# Designing a minibinder against a YdhG-like protein

The target is a YdhG-like domain-containing protein from Actinomycetes. Its binding site spans strands and loops and mixes aromatic side chains with charged ones.

Target sequence: MSTTKSSTEPTTAKASKPDKATQDLQDVVDKIAGWPEPYATIGARLHETILSAGPKLKPRIWYGMPGYATSRTAPVVVFFRLDDGNMSLGLSEKATVAREPGTTLHPSAWFLTEIDDPTLAKVSELVRTAFS

Starting minibinder, 93 residues: SSGSVVVSEEELLRLVREKDVDKMERVFRRVIREYGLEGAYRLLANSPSPEVREFAEEFKDFLSFIRRYPEISSTLEKTFKMLRGFVEEWKRR

Co-folded model of the target and the binder:
């Protein structure tokens, strides 16, 4: 590792500091990793599934929860949380959720008891439609 | 009601500026218990301090969120768990 001029400035530690997007991602990863099992594993799979389904989404901590938005400053569209052993995933009002024409009841939150392939496929579908 | 002010304007300004999460959570729990969520918002929104009014705008967004998700805010205790997350977000500003 070079210790030359570019890394020697008094604020070099700050200059080598990750940009805000990288810091936001690390904060989400760290939050999920800090959950007790099995929720850390479930959360990691949800995180990867959300980002795979919406590759333009940017993760950040939002009200203490993993959240995902189309830019760092855009409103969160998808989020999930762990509250006293209950895990849930939600869509914000800004998400477009597929619905039957003419209905007034729109789904916006789901409780998760386990993660399996059908559940992850549903999450992928929800994310793809939430910001289309 | 009681005979004393729950929080002074000077204390509100200090809370918003110092961003001591534990103290903010403690004081705002008390404010919300006394005045309710809407009353807490009005207290903040009517502050003569621009900094406290900026905090009020962020608190308004927080209230809009929890109103949409009743299972998150179905009890005061659940709302208070979310309040800590809100205060931590304010500290990051």
């Amino acid at each position: 590792m070079s210790t030359t001029k570019s890394s020697t400035e008094p604020t070099t530690a700050k200059a080598s500091k990750p940009d805000k997007a990288t810091q936001d991602l690390q904060d989400v990863v760290d939050k999920i990793a800090g959950w007790p099992e099995p929720y850390a594993t479930i959360g990691a799979r949800l995180h990867e599934t959300i980002l795979s389904a919406g590759p333009k989404l940017k993760p950040r901590i939002w009200y203490g929860m993993p959240g995902y938005a189309t830019s760092r400053t855009a409103p969160v569209v998808v989020f999930f949380r762990l509250d006293d052993g209950n895990m849930s995933l939600g869509l914000s009002e800004k998400a477009t959720v597929a619905r039957e024409p003419g209905t007034t009841l729109h789904p916006s939150a789901w409780f998760l008891t386990e993660i399996d392939d059908p559940t992850l496929a549903k999450v992928s579908e929800l994310v793809r439609t939430a910001f289309s | 009601s009681s005979g004393s002010v729950v929080v002074s304007e000077e204390e509100l300004l200090r809370l918003v500026r110092e961003k001591d999460v534990d103290k903010m959570e403690r004081v705002f729990r008390r404010v919300i218990r006394e005045y309710g969520l809407e009353g807490a918002y009005r207290l903040l929104a009517n502050s003569p301090s621009p900094e406290v009014r900026e905090f009020a705008e962020e608190f308004k967004d927080f209230l809009s969120f929890i109103r949409r998700y009743p299972e998150i805010s179905s009890t005061l205790e659940k709302t208070f768990k979310m309040l800590r997350g809100f205060v931590e977000e304010w500290k990051r500003r």

None of these binders has been made or tested, so every structure and binding effect is a prediction. Each mutant is built from and compared with the template, meaning the best design so far.

## The hydrophobic patch and its borders

Problem: Binder Met82, in helix 6, rests against target Met65. Good or bad for binding: M82Y?

Solution: Good, by prediction, and this mutant becomes the template. Tyr82 keeps that contact and adds hydrogen bonds to target Arg81 and Asp83. Tyrosine probably suits this border because its ring covers nonpolar surface while its hydroxyl reaches charged neighbors. Elsewhere, binder Arg68 gains a hydrogen bond to the target's Leu91 backbone, and binder Glu71 and Glu89 form salt bridges with target Arg81 and Arg60, respectively.

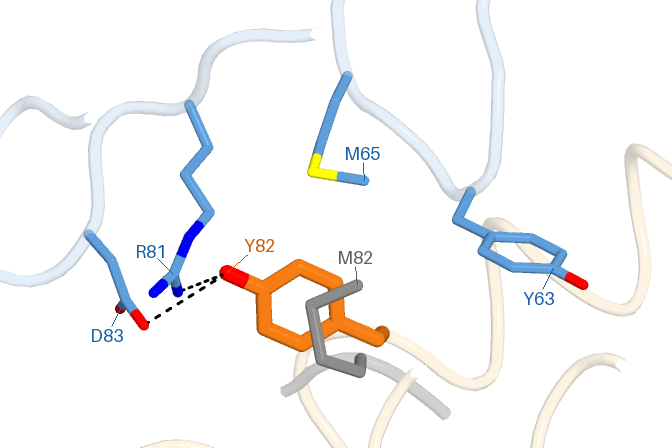
M82Y, with the old side chain in gray, the new in orange, and target Tyr63, Met65, Arg81 and Asp83 in blue. Dashes in these pictures mark polar contacts in a single prediction; the description keeps to bonds found in a majority of the models.

Problem: Binder Tyr82 now links target Met65, Arg81 and Asp83. Suppose Y82N were introduced. What would happen to binding?

Solution: It would probably weaken sharply. No reliable bound structure emerges, but asparagine may be too short and polar to combine packing with distant hydrogen bonds.

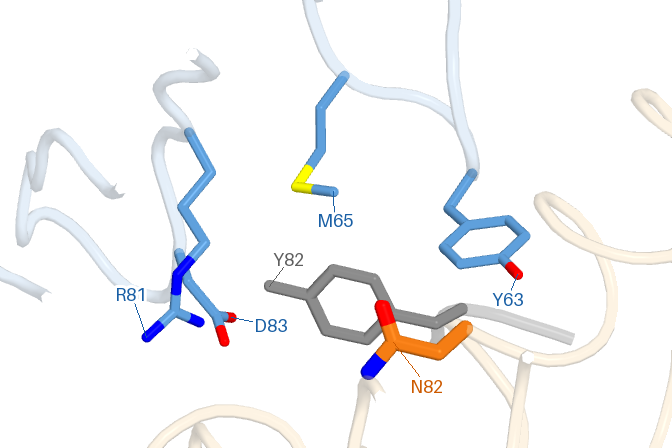
Y82N laid onto the template's pose, beside target Tyr63, Met65, Arg81 and Asp83.

Problem: Binder Tyr69, in a loop, leans on target Phe79, while binder Lys78, in helix 6, has no lasting partner. Is Y69F with K78R expected to be affinity-enhancing or affinity-reducing?

Solution: Expected to be neither, so the template stays. Phe69 touches target Phe79 and Ala109, and binder Arg78 remains unpaired. In this template, the ring at 69 seems to matter more than its hydroxyl.

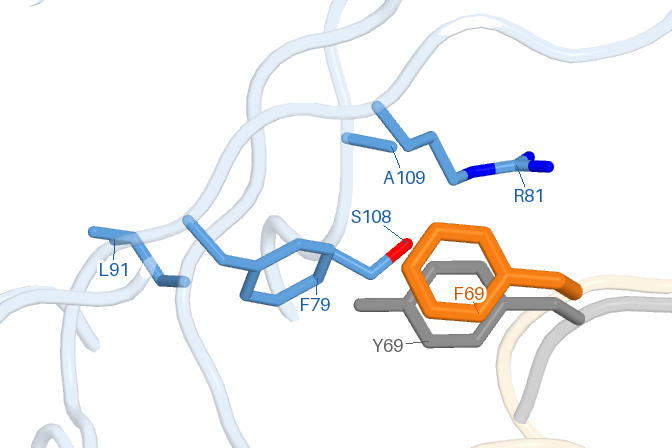
Y69F among target Phe79, Arg81, Leu91, Ser108 and Ala109.

Problem: Binder Phe65, in helix 4, nestles against a hydrophobic patch of target Trp62, Tyr63, Met65 and Phe79, with binder Tyr82 hydrogen-bonding at its border. Good or bad for binding: F65M with Y82L?

Solution: Predicted to be very bad. The binder cannot be placed with confidence. Losing both rings and a hydroxyl plausibly undermines the fit, though their effects cannot be separated.

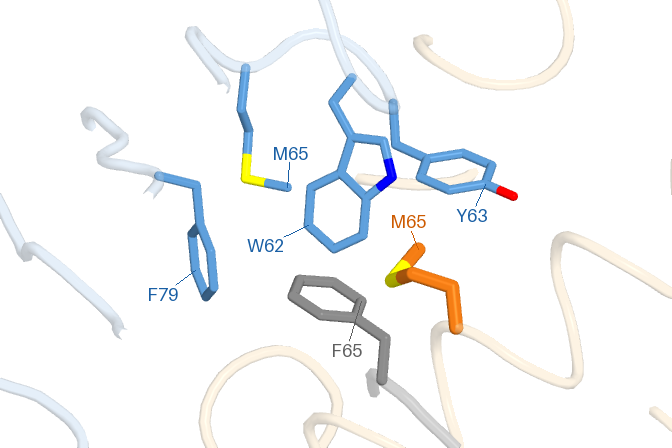
F65M beside target Trp62, Tyr63, Met65 and Phe79.

Problem: Binder Phe86, in helix 6, shares target Tyr63 with binder Phe65. Suppose F65M and F86I were introduced together. How would binding respond?

Solution: It would probably fall steeply, and no dependable complex is modelled. Both replacements are hydrophobic, which suggests that this patch also asks for a particular shape.

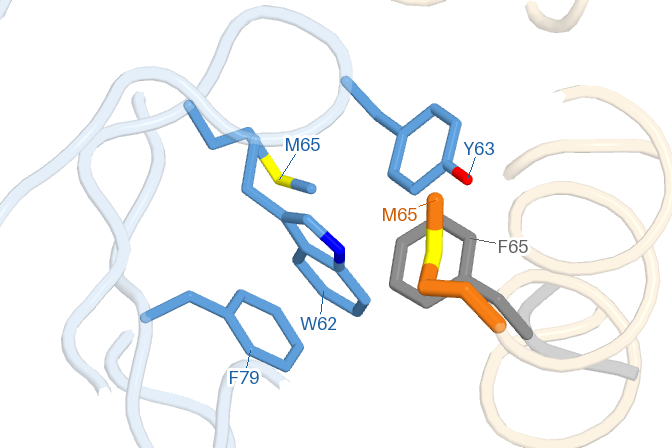
F65M and the target's Trp62, Tyr63, Met65 and Phe79.

## The charged rim and helices 4 and 6

Problem: Binder Glu71, in helix 5, pairs with target Arg81, and binder Lys78 is free. Binder Arg92, in helix 6, pairs with target Asp24 but lies near the target's positive Arg60 and Arg72. Should E71K, K78R and R92K together enhance or reduce affinity?

Solution: They are expected to reduce it. Binder Arg78 finds target Asp84, and binder Lys92 hydrogen-bonds to the target's Ile61 backbone, but the salt bridges from binder positions 71 and 89 disappear. Reversing the charge facing target Arg81 is a plausible cause, though it is not isolated.

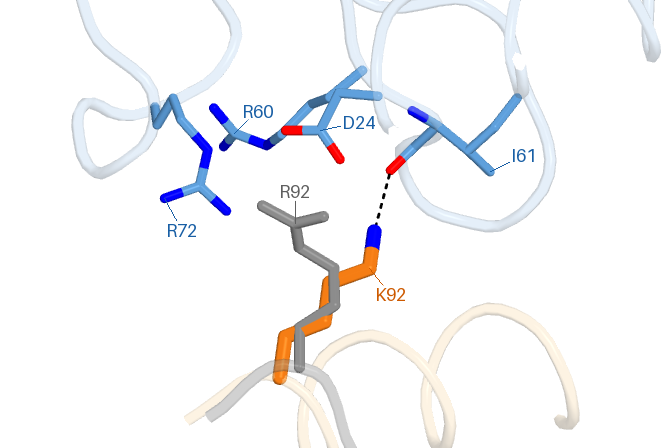
R92K near target Asp24, Arg60, Ile61 and Arg72.

Problem: Binder Arg68, in helix 4, contacts target Glu93 and the Leu91 backbone. Binder Phe65 covers the patch, and binder Arg33, in helix 2, has no stable contact. Good or bad for binding: R33S, F65M and R68S?

Solution: Very bad, as computed. The new methionine keeps target Trp62 and Tyr63 but loses target Met65 and Phe79. Binder Ser68 only grazes target Ser108, and binder Ser33 stays unengaged. Thinner packing along helix 4 probably contributes.

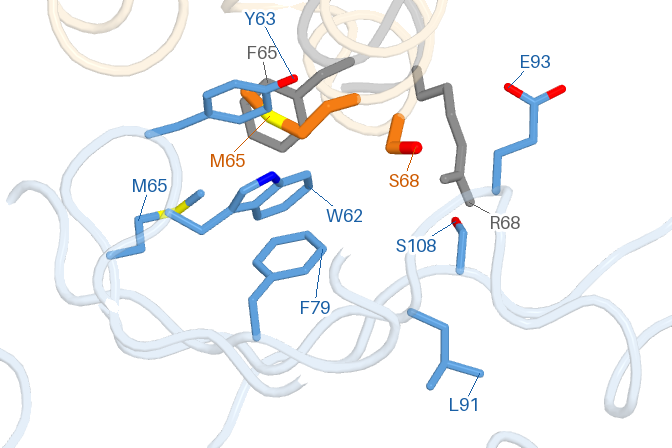
F65M and R68S with target Trp62, Tyr63, Met65, Phe79, Leu91, Glu93 and Ser108.

Problem: In binder helix 6, Gly85 brushes target Tyr63 and Gly64, Phe86 lies against that same tyrosine, and Arg92 pairs with target Asp24. Suppose we introduce G85L, F86I and R92Q. What happens to binding?

Solution: It would probably weaken greatly. With no trustworthy bound structure, crowding at 85 and the missing ring at 86 remain guesses.

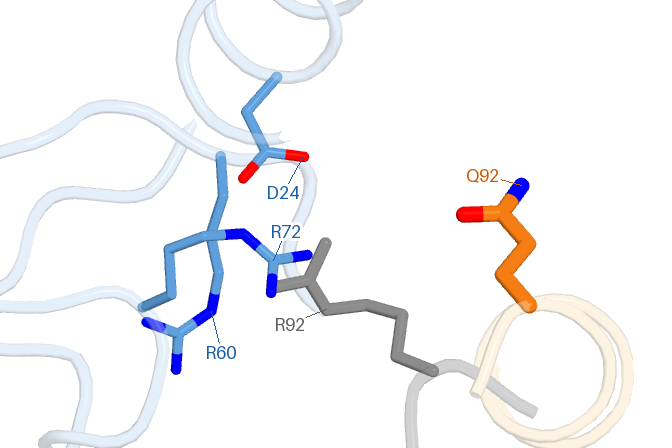
R92Q beside target Asp24, Arg60 and Arg72.

Problem: Binder Phe65 sits on the patch, and binder Arg68 reaches target Leu91 and Glu93. Is F65Y with R68L expected to enhance or reduce affinity?

Solution: Expected to reduce it severely, leaving the binder's placement uncertain. A hydroxyl may be costly to bury in the patch, and leucine cannot supply arginine's side-chain hydrogen bond. Either could matter.

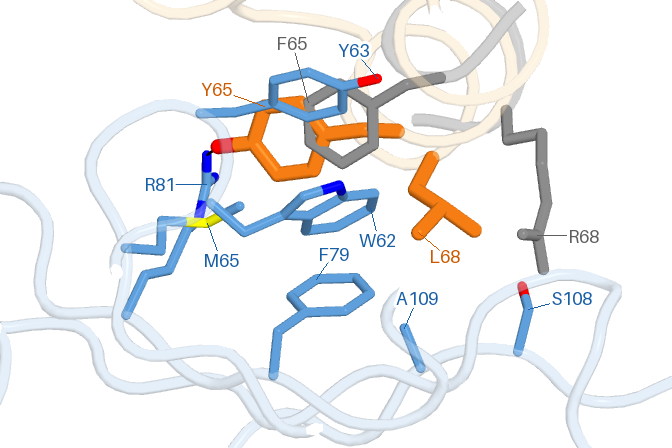
F65Y and R68L among target Trp62, Tyr63, Met65, Phe79, Arg81, Ser108 and Ala109.

Problem: Binder Asp61 forms a salt bridge with target Lys94, a helical turn from binder Phe65 on the patch. Good or bad for binding: D61H with F65V?

Solution: Predicted to be bad. His61 trades the bridge for contact with target Tyr63, Val65 misses target Met65, and binder Tyr82 loses its hydrogen bond to target Asp83. New contacts from binder Glu58 and Glu71, to target Tyr63 and Arg81 respectively, apparently fail to compensate.

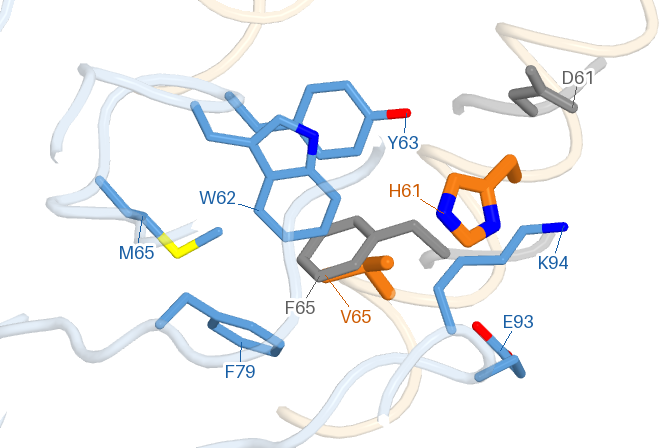
F65V and D61H with target Trp62, Tyr63, Met65, Phe79, Glu93 and Lys94.

Problem: Binder Asp61 pairs with target Lys94, and binder Tyr82 hydrogen-bonds to target Arg81 and Asp83. Suppose D61T and Y82R were introduced. What would binding do?

Solution: It would likely drop a long way. Arg82 still touches target Met65 but bonds instead to the target backbone at Tyr63 and Gly64. Thr61 scarcely reaches target Tyr63, and binder Lys81 loses its bridge to target Asp83. Giving up these charged partners may explain the decline.

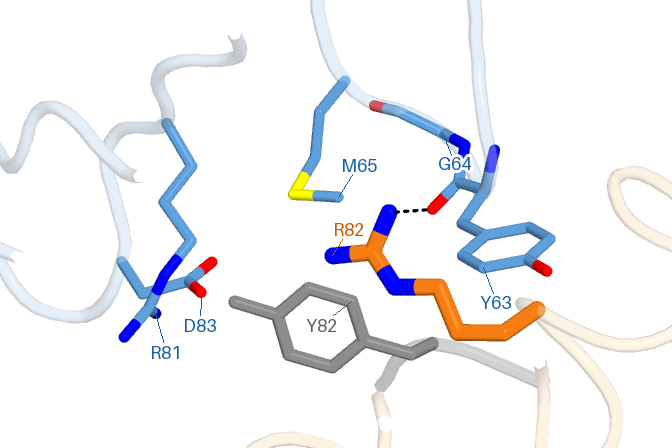
Y82R beside target Tyr63, Gly64, Met65, Arg81 and Asp83.

Problem: Binder Arg68 holds target Leu91 and Glu93, binder Gly85 skims target Tyr63 and Gly64, and binder Arg92 pairs with target Asp24. Are R68H, G85P and R92D together expected to enhance or reduce affinity?

Solution: Expected to reduce it. Pro85 gains packing against target Tyr63, but His68 makes only glancing contact, Asp92 has no partner, and binder Glu89 loses its bridge to target Arg60. The polar losses probably outweigh the gain, and proline may strain the helix.

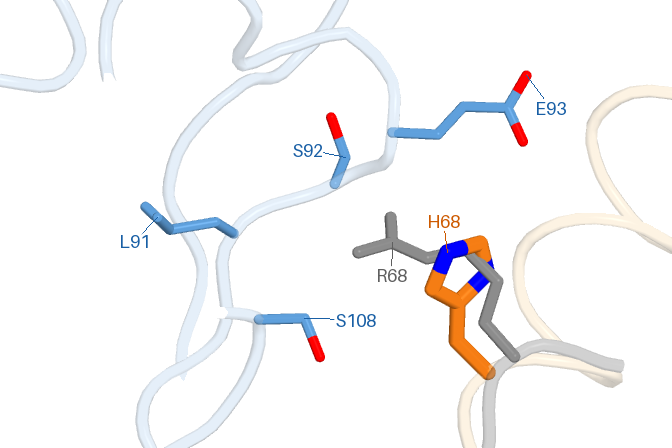
R68H near target Leu91, Ser92, Glu93 and Ser108.

## Helix 5 and its neighbors

Problem: Binder Glu71 forms a salt bridge with target Arg81. Good or bad for binding: E71D?

Solution: Predicted to be good, and the mutation joins the template. Asp71 keeps the bridge, although it sits near the like charge of target Asp83. A shorter side chain may lose less freedom on pairing, but the contacts alone do not explain the gain.

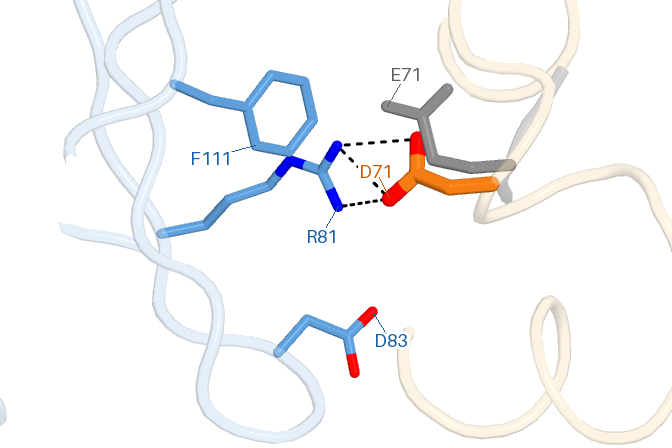
E71D beside target Arg81, Asp83 and Phe111.

Problem: In this template, binder Arg68 bonds to the target's Leu91 backbone and forms a salt bridge with target Glu93. Suppose R68F were introduced. What would happen to binding?

Solution: Probably little change at all, and the template keeps arginine. Phe68 lies across target Ser92, Glu93 and Ser108, while binder Tyr69 gains a hydrogen bond to the target's Ser108 backbone. These contacts seem to offset the ones lost.

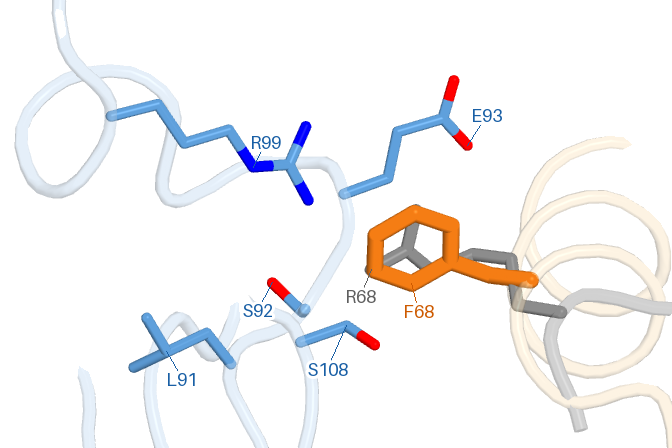
R68F among target Leu91, Ser92, Glu93, Arg99 and Ser108.

Problem: Binder Phe62, in helix 4, touches target Tyr63, and binder Ile72, in helix 5, rests on target Arg81. Is F62Y with I72E expected to be affinity-enhancing or affinity-reducing?

Solution: Expected to be strongly reducing, with no convincing bound arrangement. Glutamate could in principle pair with arginine, but it may sacrifice nonpolar packing and repel binder Asp71. The added hydroxyl at 62 could also be responsible.

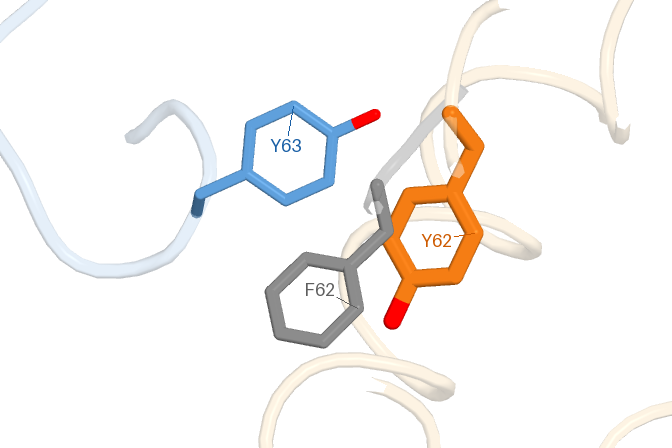
F62Y beside target Tyr63.

## Around target Tyr63 and Asp83

Problem: Binder Ser64, in helix 4, grazes target Glu93, and binder Glu89, in helix 6, lies against target Tyr63. Good or bad for binding: S64N with E89Q?

Solution: Good, as modelled, and both mutations are carried forward. Asn64 remains marginal, whereas Gln89 adds a hydrogen bond to the target's Tyr63 backbone. Binder Tyr69 also bonds to the target's Ser108 backbone. Glutamine's ability to donate a hydrogen bond may help, though neither mutation is tried alone.

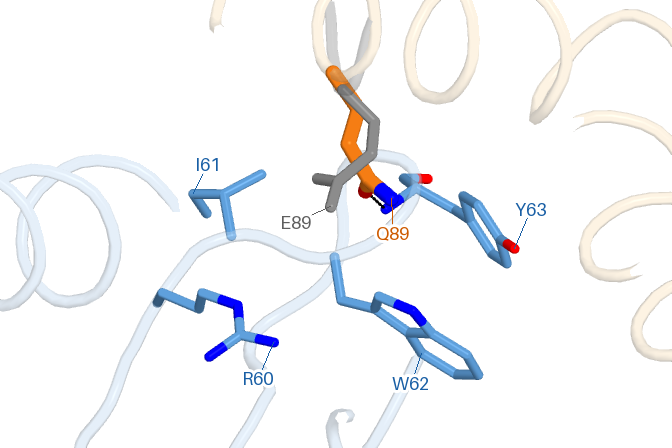
E89Q with target Arg60, Ile61, Trp62 and Tyr63.

Problem: Binder Phe62 meets target Tyr63 through packing and a backbone hydrogen bond, binder Asn64 brushes target Glu93, and binder Lys81 pairs with target Asp83. Suppose F62Y, N64D and K81R were introduced. How would binding fare?

Solution: It would probably weaken greatly. Tyr62 keeps its contacts, Asp64 has none, and binder Arg81 bridges target Asp83 and Asp84 as binder Lys78 loses the latter. These contacts hardly explain so large a drop, although repulsion between Asp64 and target Glu93, or burial of the new hydroxyl, might contribute.

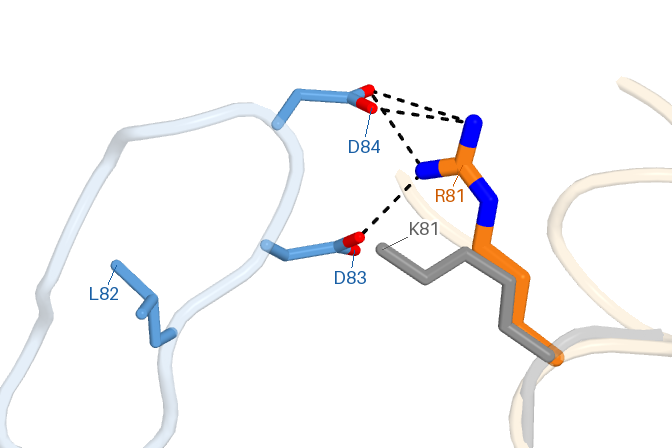
K81R beside target Leu82, Asp83 and Asp84.

Problem: Binder Lys78 forms a salt bridge with target Asp84. Binder Val6, in a loop, and Tyr35, in helix 2, make no persistent target contact. Should V6F, Y35E and K78L together enhance or reduce affinity?

Solution: They are expected to enhance it, and this mutant becomes the template. Leu78 replaces the bridge with packing against target Asp83, while binder Tyr82 stops packing against target Arg81. An exposed salt bridge may be worth little here, but binder Phe6 and Glu35, still outside the interface, could act through the fold.

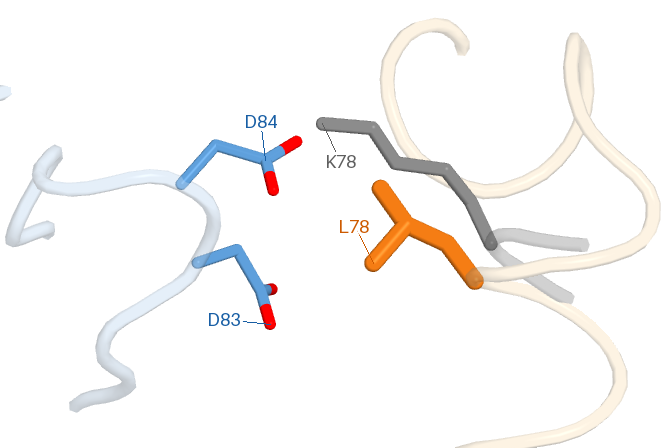
K78L near target Asp83 and Asp84.

Problem: Binder Phe86 rests against target Tyr63. Good or bad for binding: F86Y?

Solution: Predicted to be bad. Tyr86 keeps the contact, while binder Arg68 loses a hydrogen bond to target Ser108. The hydroxyl gains no target partner, so it may shed water without compensation.

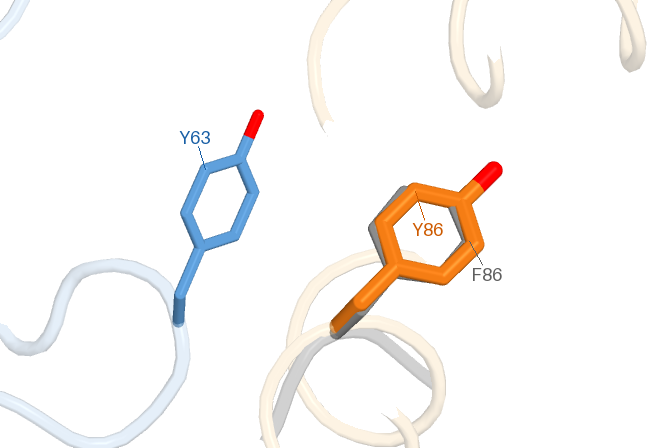
F86Y beside target Tyr63.

## The whole interface

The best design is the template produced by V6F, Y35E and K78L, which also carries M82Y, E71D, S64N and E89Q. Its predicted binding is far better than the starting design's, and its interface is modelled with confidence.

Final sequence: SSGSVFVSEEELLRLVREKDVDKMERVFRRVIREEGLEGAYRLLANSPSPEVREFAEEFKDFLNFIRRYPDISSTLELTFKYLRGFVEQWKRR

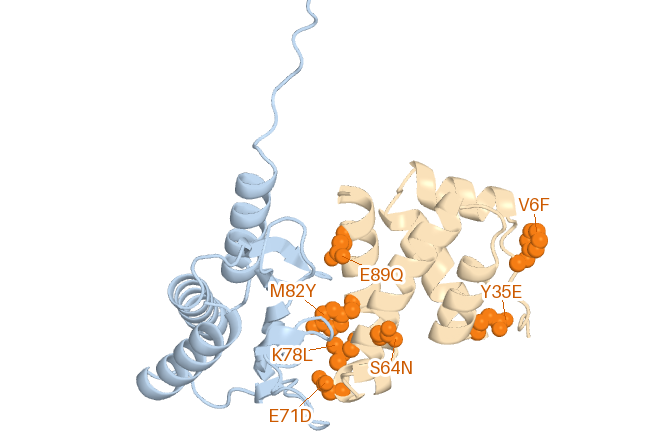
The final complex, with the target in pale blue, the binder in pale orange, and side chains that differ from the start as orange spheres.

What does this target want from a binder? The predictions favor phenylalanines at binder positions 62, 65 and 86 around target Tyr63, with Phe65 also covering target Trp62, Met65 and Phe79. Of these, only position 86 is varied alone. At the patch's border they favor binder Tyr82, whose ring packs while its hydroxyl reaches target Asp83.

Around that center, the favored binder meets target Arg81 with a short acid at 71 and isoleucine at 72, and target Asp83 with leucine at 78 and lysine at 81. Glutamine at 89 offers an amide to the target backbone. Binder position 68 accepts arginine or phenylalanine, and 69 accepts tyrosine or phenylalanine.

The predictions argue against a short polar residue at binder position 82 and a hydroxyl at 86. Combined mutants also caution against replacing Phe62 or Phe65, placing a positive charge at 71, or putting an acid at 72, though in each case the blame cannot be pinned on one mutation.